# A nanobody against Francisella ThiS

ThiS is a small sulfur-carrier protein of thiamine biosynthesis, and the target here was its Francisella form. The site combined loops and short helices, with an aromatic side chain set among polar and charged neighbours. The binder was a 124-residue nanobody.

Target sequence: MRILFNEKELSFDNSLTITDLLKSQNFEYPCFAVMLNNSFIAKRSYSEVFLKNNDVVVTVQPMQGG

Starting nanobody: QVQLVESGGGLVQAGDSLRLACAASGITNTINAMGWFRQAPGKEREYIARIGLYLDSTYYADSVKGRYTISRDNAKNTAYLQMNSLKPEDTANYYCAALSGSRLGKRVSGYDYWGQGTQVTVSS

The predicted pose of the binder on its target:
């Protein structure tokens, strides 16, 4: 399976969840939202949604105060 | 083109433990996760646990968290469900399932292959 994560191509032997992807890339804590193919994914769904070949995943930092 | 066969069900007393096994055969390299569901009489099939084949990440339904453990043996293409501290309400037909092309890891509709089920009966 090949995906694009923050413009970086990644390859995996099996599909994985969004949670698994974030762990594999050492994303510590989410000051960010996740978009999958230009759609925002609710945080409660990260561990339930499996990725597919050619998915585009982008982390988007939410607006900060001040 | 994946076949799943459950084993290990039976009649036990409350407080006992049981270990279920699910052996996968056929074109198993397409499987991305294996899961366990159960169906009690008169109820809908309920998600229990899932193990993802990437990093063996495990996820559990709240109703069984802390009492059940899912694991797998990659060399045997087999998933296991260790069930501890069994209660009469755990009585159900237990189904193994495999997720291949779907995104939906917690829903019945997300699993492409299913076993025939193994009955677990917990007497009080």
């Amino acid at each position: 399976m090949r995906i694009l994560f923050n413009e970086k191509e990644l390859s995996f032997d099996n599909s994985l969840t969004i949670t698994d992807l974030l762990k594999s890339q050492n994303f510590e804590y989410p000051c960010f939202a996740v978009m999958l193919n230009n759609s925002f994914i609710a945080k409660r769904s990260y561990s339930e949604v499996f990725l597919k070949n050619n998915d585009v995943v982008v982390t988007v930092q939410p607006m900060q105060g001040g | 083109q994946v076949q799943l066969v459950e084993s290990g069900g039976g009649l036990v007393q409350a407080g006992d433990s049981l270990r279920l096994a699910c052996a996968a055969s056929g074109i198993t390299n397409t499987i991305n996760a294996m899961g366990w569901f159960r169906q009690a009489p008169g109820k809908e099939r309920e998600y229990i646990a899932r193990i993802g084949l990437y990093l063996d990440s495990t996820y559990y339904a709240d109703s069984v968290k802390g009492r059940y453990t899912i694991s797998r043996d990659n060399a045997k293409n087999t998933a296991y469900l260790q069930m501890n501290s069994l209660k009469p309400e755990d009585t159900a037909n237990y189904y193994c399932a495999a997720l291949s092309g779907s995104r939906l890891g917690k829903r019945v509709s997300g699993y492409d292959y299913w076993g025939q089920g193994t009955q677990v009966t917990v007497s009080s």

Residues are numbered sequentially along each chain, not by an antibody convention. All structures and outcomes described here were computed, not measured.

In the starting model, the nanobody's CDR1 loop met target Asn14 and Ser15, CDR2 lay near target Asp20, and CDR3 ran along the target from Glu48 to Asp55. All three loops touched target Phe50. Each candidate carried one change to the nanobody and was compared with the parent, the best design up to that point.

## CDR3 and the surface around target Phe50

Ser102Trp replaced a small CDR3 residue that only grazed target Phe50. The change was predicted to impair binding. The candidate could not be placed reliably on the target, perhaps because the loop had no room for an indole ring.

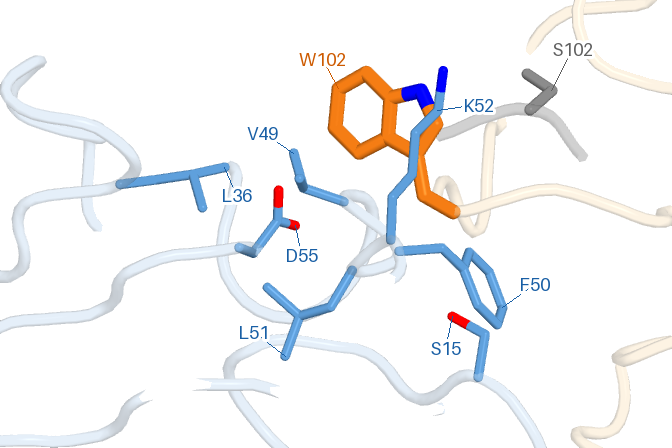
Ser102Trp, overlaid on the parent's pose near target Phe50 and Lys52, with the old side chain gray, the new one orange and target residues blue. The close-ups each come from a single predicted structure, whose polar contacts are dashed; the text goes by what most predictions agree on, which may be fewer bonds.

Arg103Tyr altered a CDR3 residue that lay against target Val49, Phe50 and Lys52. The arginine also hydrogen-bonded to the Phe50 backbone and formed a salt bridge with target Asp55, despite the like charge of Lys52 nearby. This candidate was predicted to bind more weakly, and its position was uncertain. Tyrosine cannot form that salt bridge, which may explain the loss.

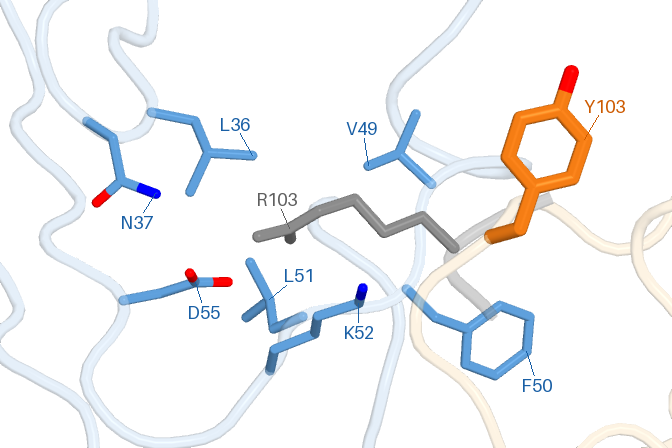
Arg103Tyr, overlaid on the parent's pose beside target Phe50, Lys52 and Asp55.

Leu99Val shortened a CDR3 side chain that rested on target Phe50. It was expected to reduce affinity, and no dependable binding arrangement emerged. Valine is also hydrophobic, but it probably fell short of the ring.

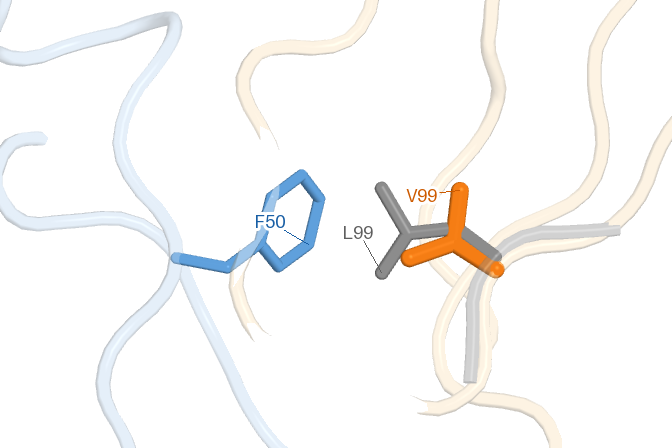
Leu99Val, overlaid on the parent's pose next to target Phe50.

## CDR2 and the region of target Asn14 and Asp20

Tyr59Ser removed a ring that touched target Ser47 and hydrogen-bonded to target Asp20. Predicted binding was essentially unchanged. The serine made no lasting contact, and the salt bridge from binder Lys106 to target Glu48 also disappeared. The tyrosine apparently contributed little overall, and the parent was retained.

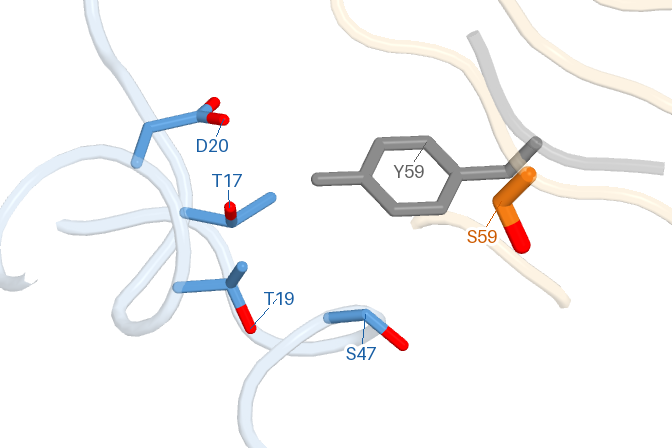
Tyr59Ser with target Thr17, Thr19, Asp20 and Ser47.

Leu53Phe enlarged a CDR2 residue that just brushed target Asn14. The modelled interface improved, and this candidate became the parent. The phenylalanine was likewise in only faint contact with Asn14, but binder Asn32 gained a hydrogen bond to that residue, while binder Lys106 lost its salt bridge with target Glu48. The benefit may have been indirect, through the seating of the neighbouring CDR1.

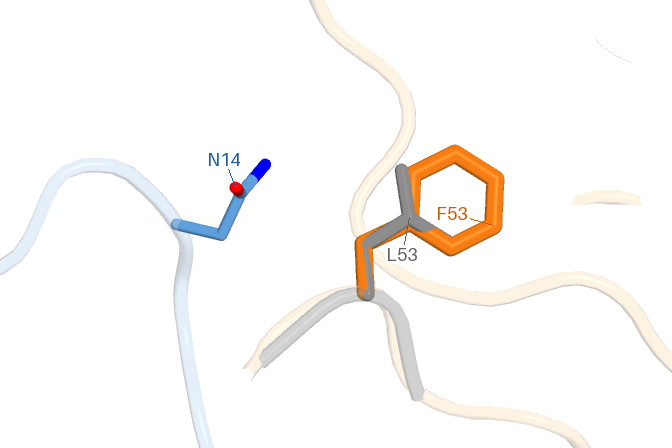
Leu53Phe beside target Asn14.

Leu55Phe made the same substitution at a CDR2 position with no consistent target contact. The change was predicted to impair binding, although the new ring reached target Asp20, Lys23 and Ser24. Covering these polar groups may have displaced water without supplying hydrogen bonds in return.

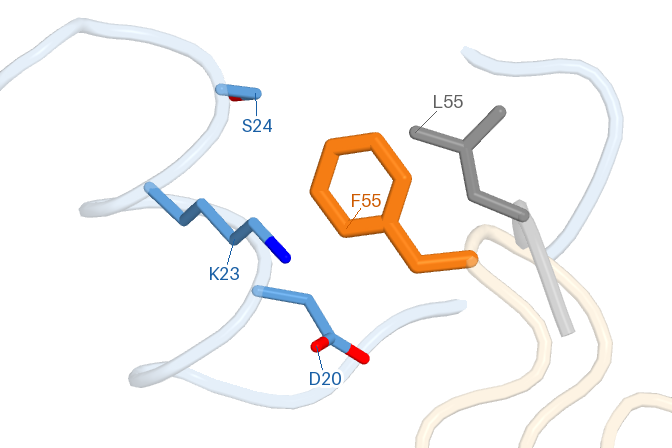
Leu55Phe with target Asp20, Lys23 and Ser24.

## Target Phe50 and Glu48

Leu99Phe put an aromatic ring in place of the leucine lying against target Phe50. The modelled interface deteriorated sharply, leaving no trustworthy placement. With both valine and phenylalanine disfavoured, this space seemed to suit leucine's particular length and shape.

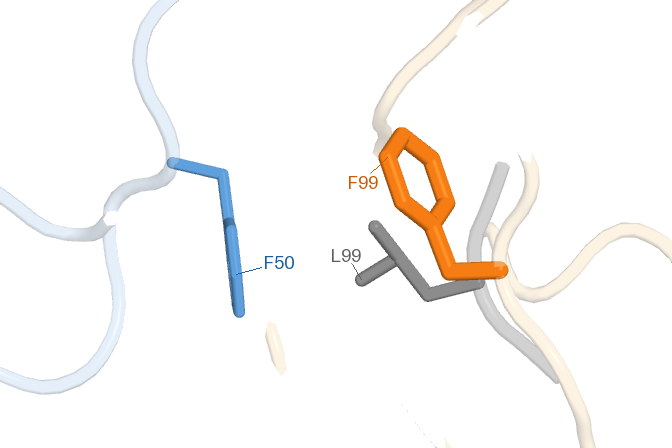
Leu99Phe, overlaid on the parent's pose next to target Phe50.

Ala33Leu enlarged a CDR1 residue whose methyl group also touched target Phe50. The candidate was predicted to bind far more weakly, and its orientation was unresolved. Where an alanine already reaches the target, a longer side chain is likely to hold the surfaces apart.

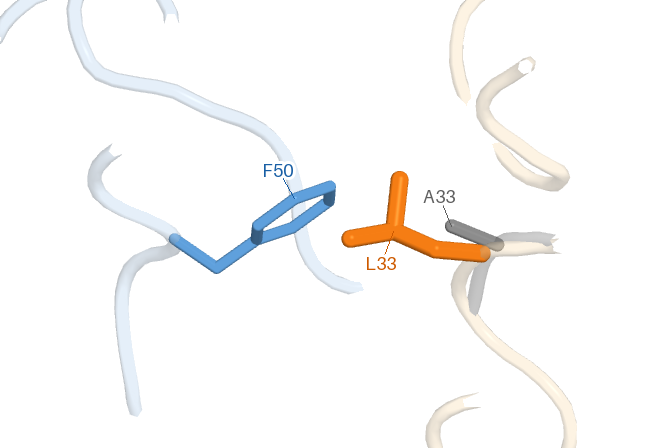
Ala33Leu, overlaid on the parent's pose next to target Phe50.

Arg107Tyr replaced a CDR3 arginine that formed a salt bridge with target Glu48 in this parent. The change was expected to reduce affinity. The tyrosine found no persistent partner, although binder Arg50 now paired with Glu48 and binder Tyr59 touched it. These substitute contacts apparently did not make up for the original charge pair.

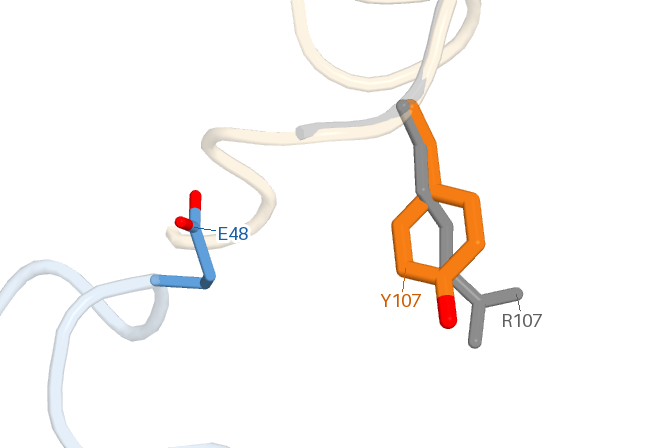
Arg107Tyr near target Glu48.

## CDR1 and CDR3 along the target backbone

Asn32Val changed a CDR1 residue that lay against target Ser15 and hydrogen-bonded both to its backbone and to target Asn14. It was predicted to impair binding severely, and the modelled placement was unreliable. Valine is close to asparagine in size, but its side chain cannot form hydrogen bonds.

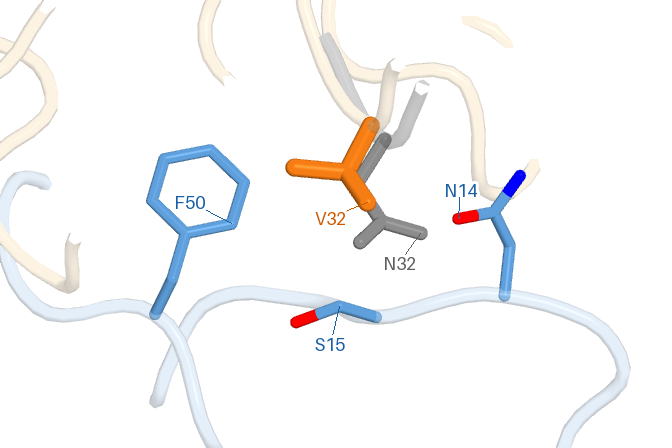
Asn32Val with target Asn14, Ser15 and Phe50.

Asn32Leu exchanged the same amide, with its bonds to target Asn14 and Ser15, for a closer match in shape. A large loss of affinity was predicted, again without a well-defined complex. The two results suggested that the polar group mattered more than the space it filled.

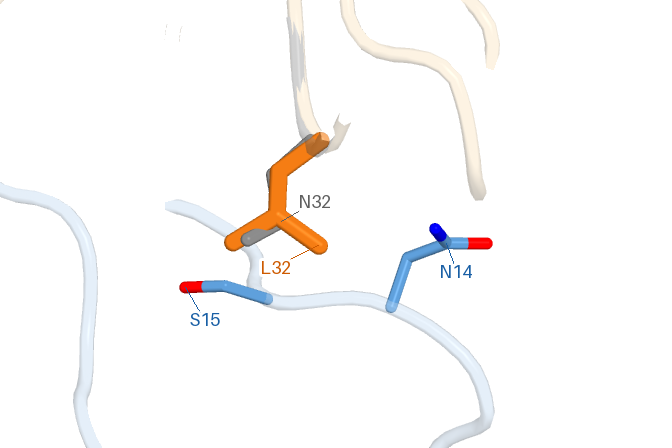
Asn32Leu, overlaid on the parent's pose beside target Asn14 and Ser15.

Arg103Met substituted a long, neutral side chain for the arginine that spanned target Val49 to Lys52 and paired with Asp55. The modelled interface deteriorated greatly, and no clear binding mode remained. Methionine can mimic arginine's flexible stem, so the missing charged tip was the likely cause.

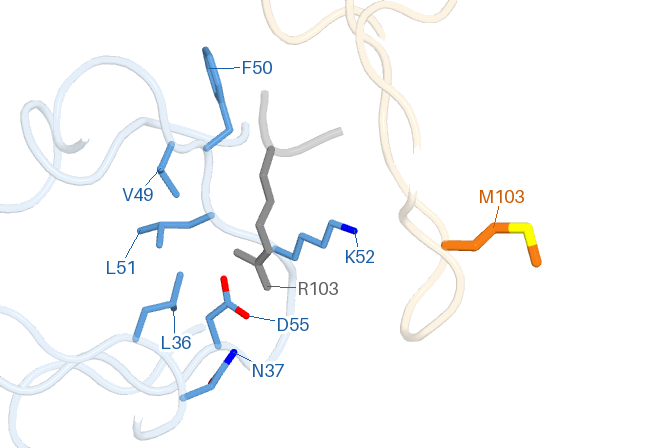
Arg103Met, overlaid on the parent's pose beside target Phe50, Lys52 and Asp55.

Ile31Asn altered a CDR1 residue that used its backbone to hydrogen-bond with target Asn14. This candidate was predicted to bind much more weakly and could not be positioned with confidence. The contacts did not explain this, since asparagine has the same backbone groups. Isoleucine may have helped to maintain the loop's shape.

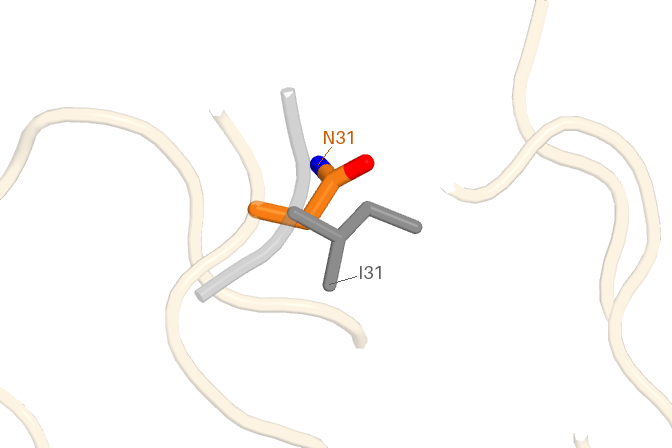
Ile31Asn, with no target residue close enough to be drawn.

Arg103Val placed a short, branched residue where arginine bonded to the target's Phe50 backbone and Asp55. It was expected to reduce affinity greatly, and the complex was poorly defined. Valine offers neither the reach nor the charge that the Asp55 pairing appeared to require.

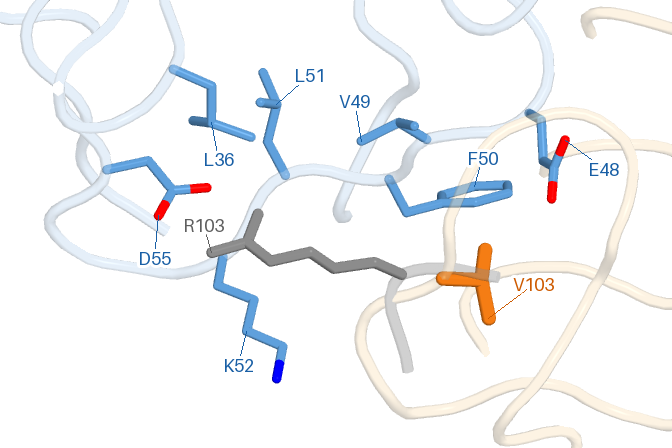
Arg103Val, overlaid on the parent's pose beside target Val49, Phe50, Lys52 and Asp55.

## The target's Asn14 loop and adjoining helix

Tyr54Ser removed a CDR2 ring that contacted target Phe12, Leu16, Asp20 and Ser24. The change was predicted to improve binding, and it was carried forward with Phe53 in the new parent. The serine sat against target Asn14 and hydrogen-bonded to its backbone, while binder Asn32 lost its bond to that residue. Binder Tyr59 gained packing against target Thr19 and Asp20, and binder Lys106 gained a hydrogen bond to target Ser47. Removing the ring may have let the nanobody settle into a better fit.

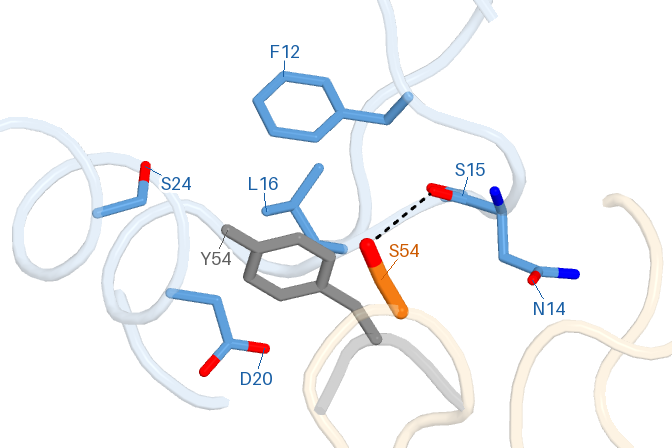
Tyr54Ser with target Phe12, Asn14, Leu16, Asp20 and Ser24.

Asn32Leu was tried again in this parent, where the asparagine touched target Ser15 and bonded only to its backbone. Once more the candidate was predicted to bind far more weakly, with no reliable placement. This pointed to the Ser15 backbone bond as the important one, although a role in shaping CDR1 was also possible.

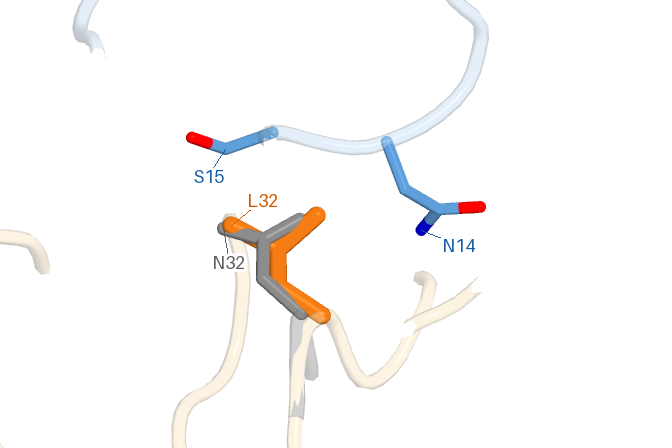
Asn32Leu, overlaid on the Ser54 parent's pose beside target Asn14 and Ser15.

## Target Asp20 and Asp55

Tyr59Asp replaced the CDR2 tyrosine that now lay against target Thr19, Asp20 and Ser47 and hydrogen-bonded to Asp20. It was expected to enhance affinity, and the candidate became the parent. The aspartate made only glancing contact with Ser47, so direct contacts did not account for the gain. Serine had been neutral here in an earlier parent, so the ring seemed dispensable, but any advantage could have come from the charge or from the altered surroundings.

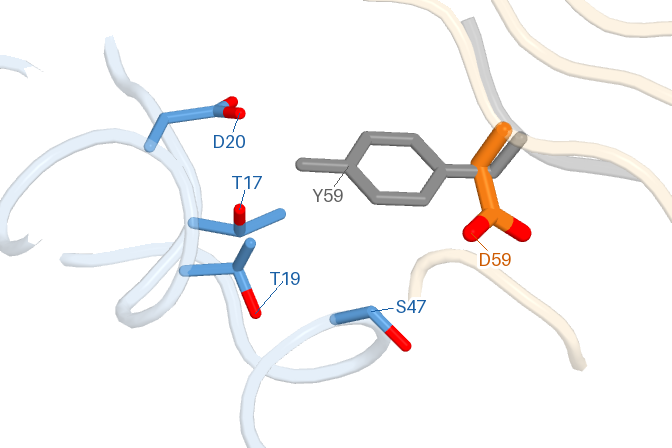
Tyr59Asp with target Thr17, Thr19, Asp20 and Ser47.

Arg103Gln put a neutral amide in place of the arginine that touched target Val49 and Lys52, bonded to the Phe50 backbone and paired with Asp55. The change was predicted to impair binding severely. Glutamine kept the hydrogen bonds to the Phe50 backbone and lay against Phe50 and Lys52, but lost the Val49 contact and the salt bridge. All four replacements at this position lacked a positive charge, which suggested that pairing with Asp55 outweighed any repulsion from Lys52.

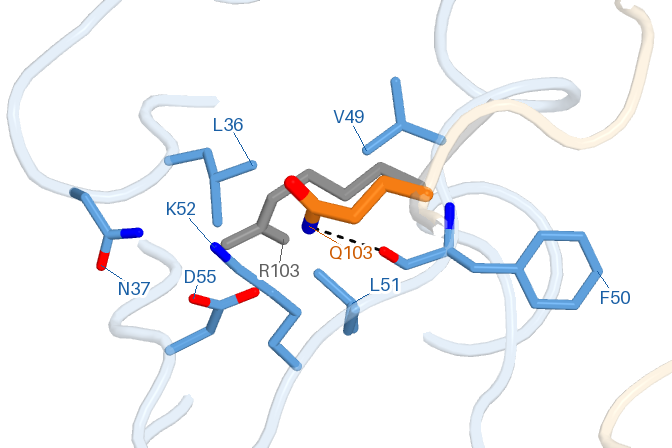
Arg103Gln with target Val49, Phe50, Lys52 and Asp55.

## The interface as a whole

The best design combined Leu53Phe, Tyr54Ser and Tyr59Asp, all in CDR2. It was predicted to bind much more tightly than the starting nanobody, although confidence in its modelled interface was only moderate.

Final nanobody: QVQLVESGGGLVQAGDSLRLACAASGITNTINAMGWFRQAPGKEREYIARIGFSLDSTDYADSVKGRYTISRDNAKNTAYLQMNSLKPEDTANYYCAALSGSRLGKRVSGYDYWGQGTQVTVSS

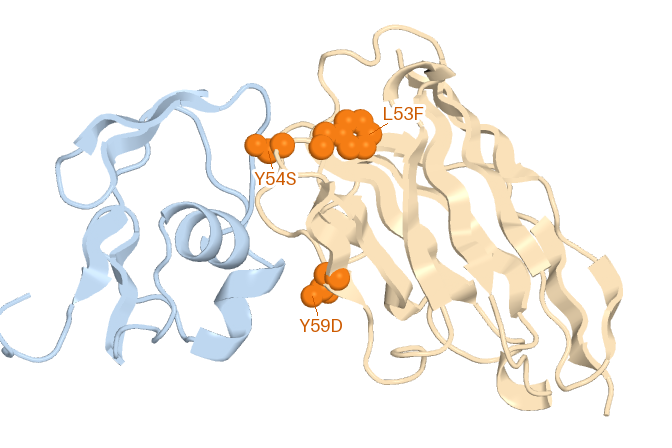
The final complex, with the target pale blue, the binder pale orange and the side chains that differ from the start shown as orange spheres.

The predictions favoured a close fit around target Phe50, with a small alanine at binder position 33 and leucine at 99. They favoured arginine at binder positions 103 and 107, opposite target Asp55 and Glu48. At the target's Asn14–Ser15 loop, they preferred the hydrogen-bonding amide of binder Asn32, with Ile31 kept beside it. In CDR2, the preferred residues were phenylalanine at 53, a small polar serine at 54 and aspartate at 59.

The models argued against extra bulk at binder positions 33, 99 and 102, a shorter residue at 99, a hydrophobic one at 32, and loss of the positive charge at 103 or 107. They also disfavoured aromatic rings at 54 and 55, facing the target's polar helix around Asp20 and Ser24, even though those rings touched more of the target.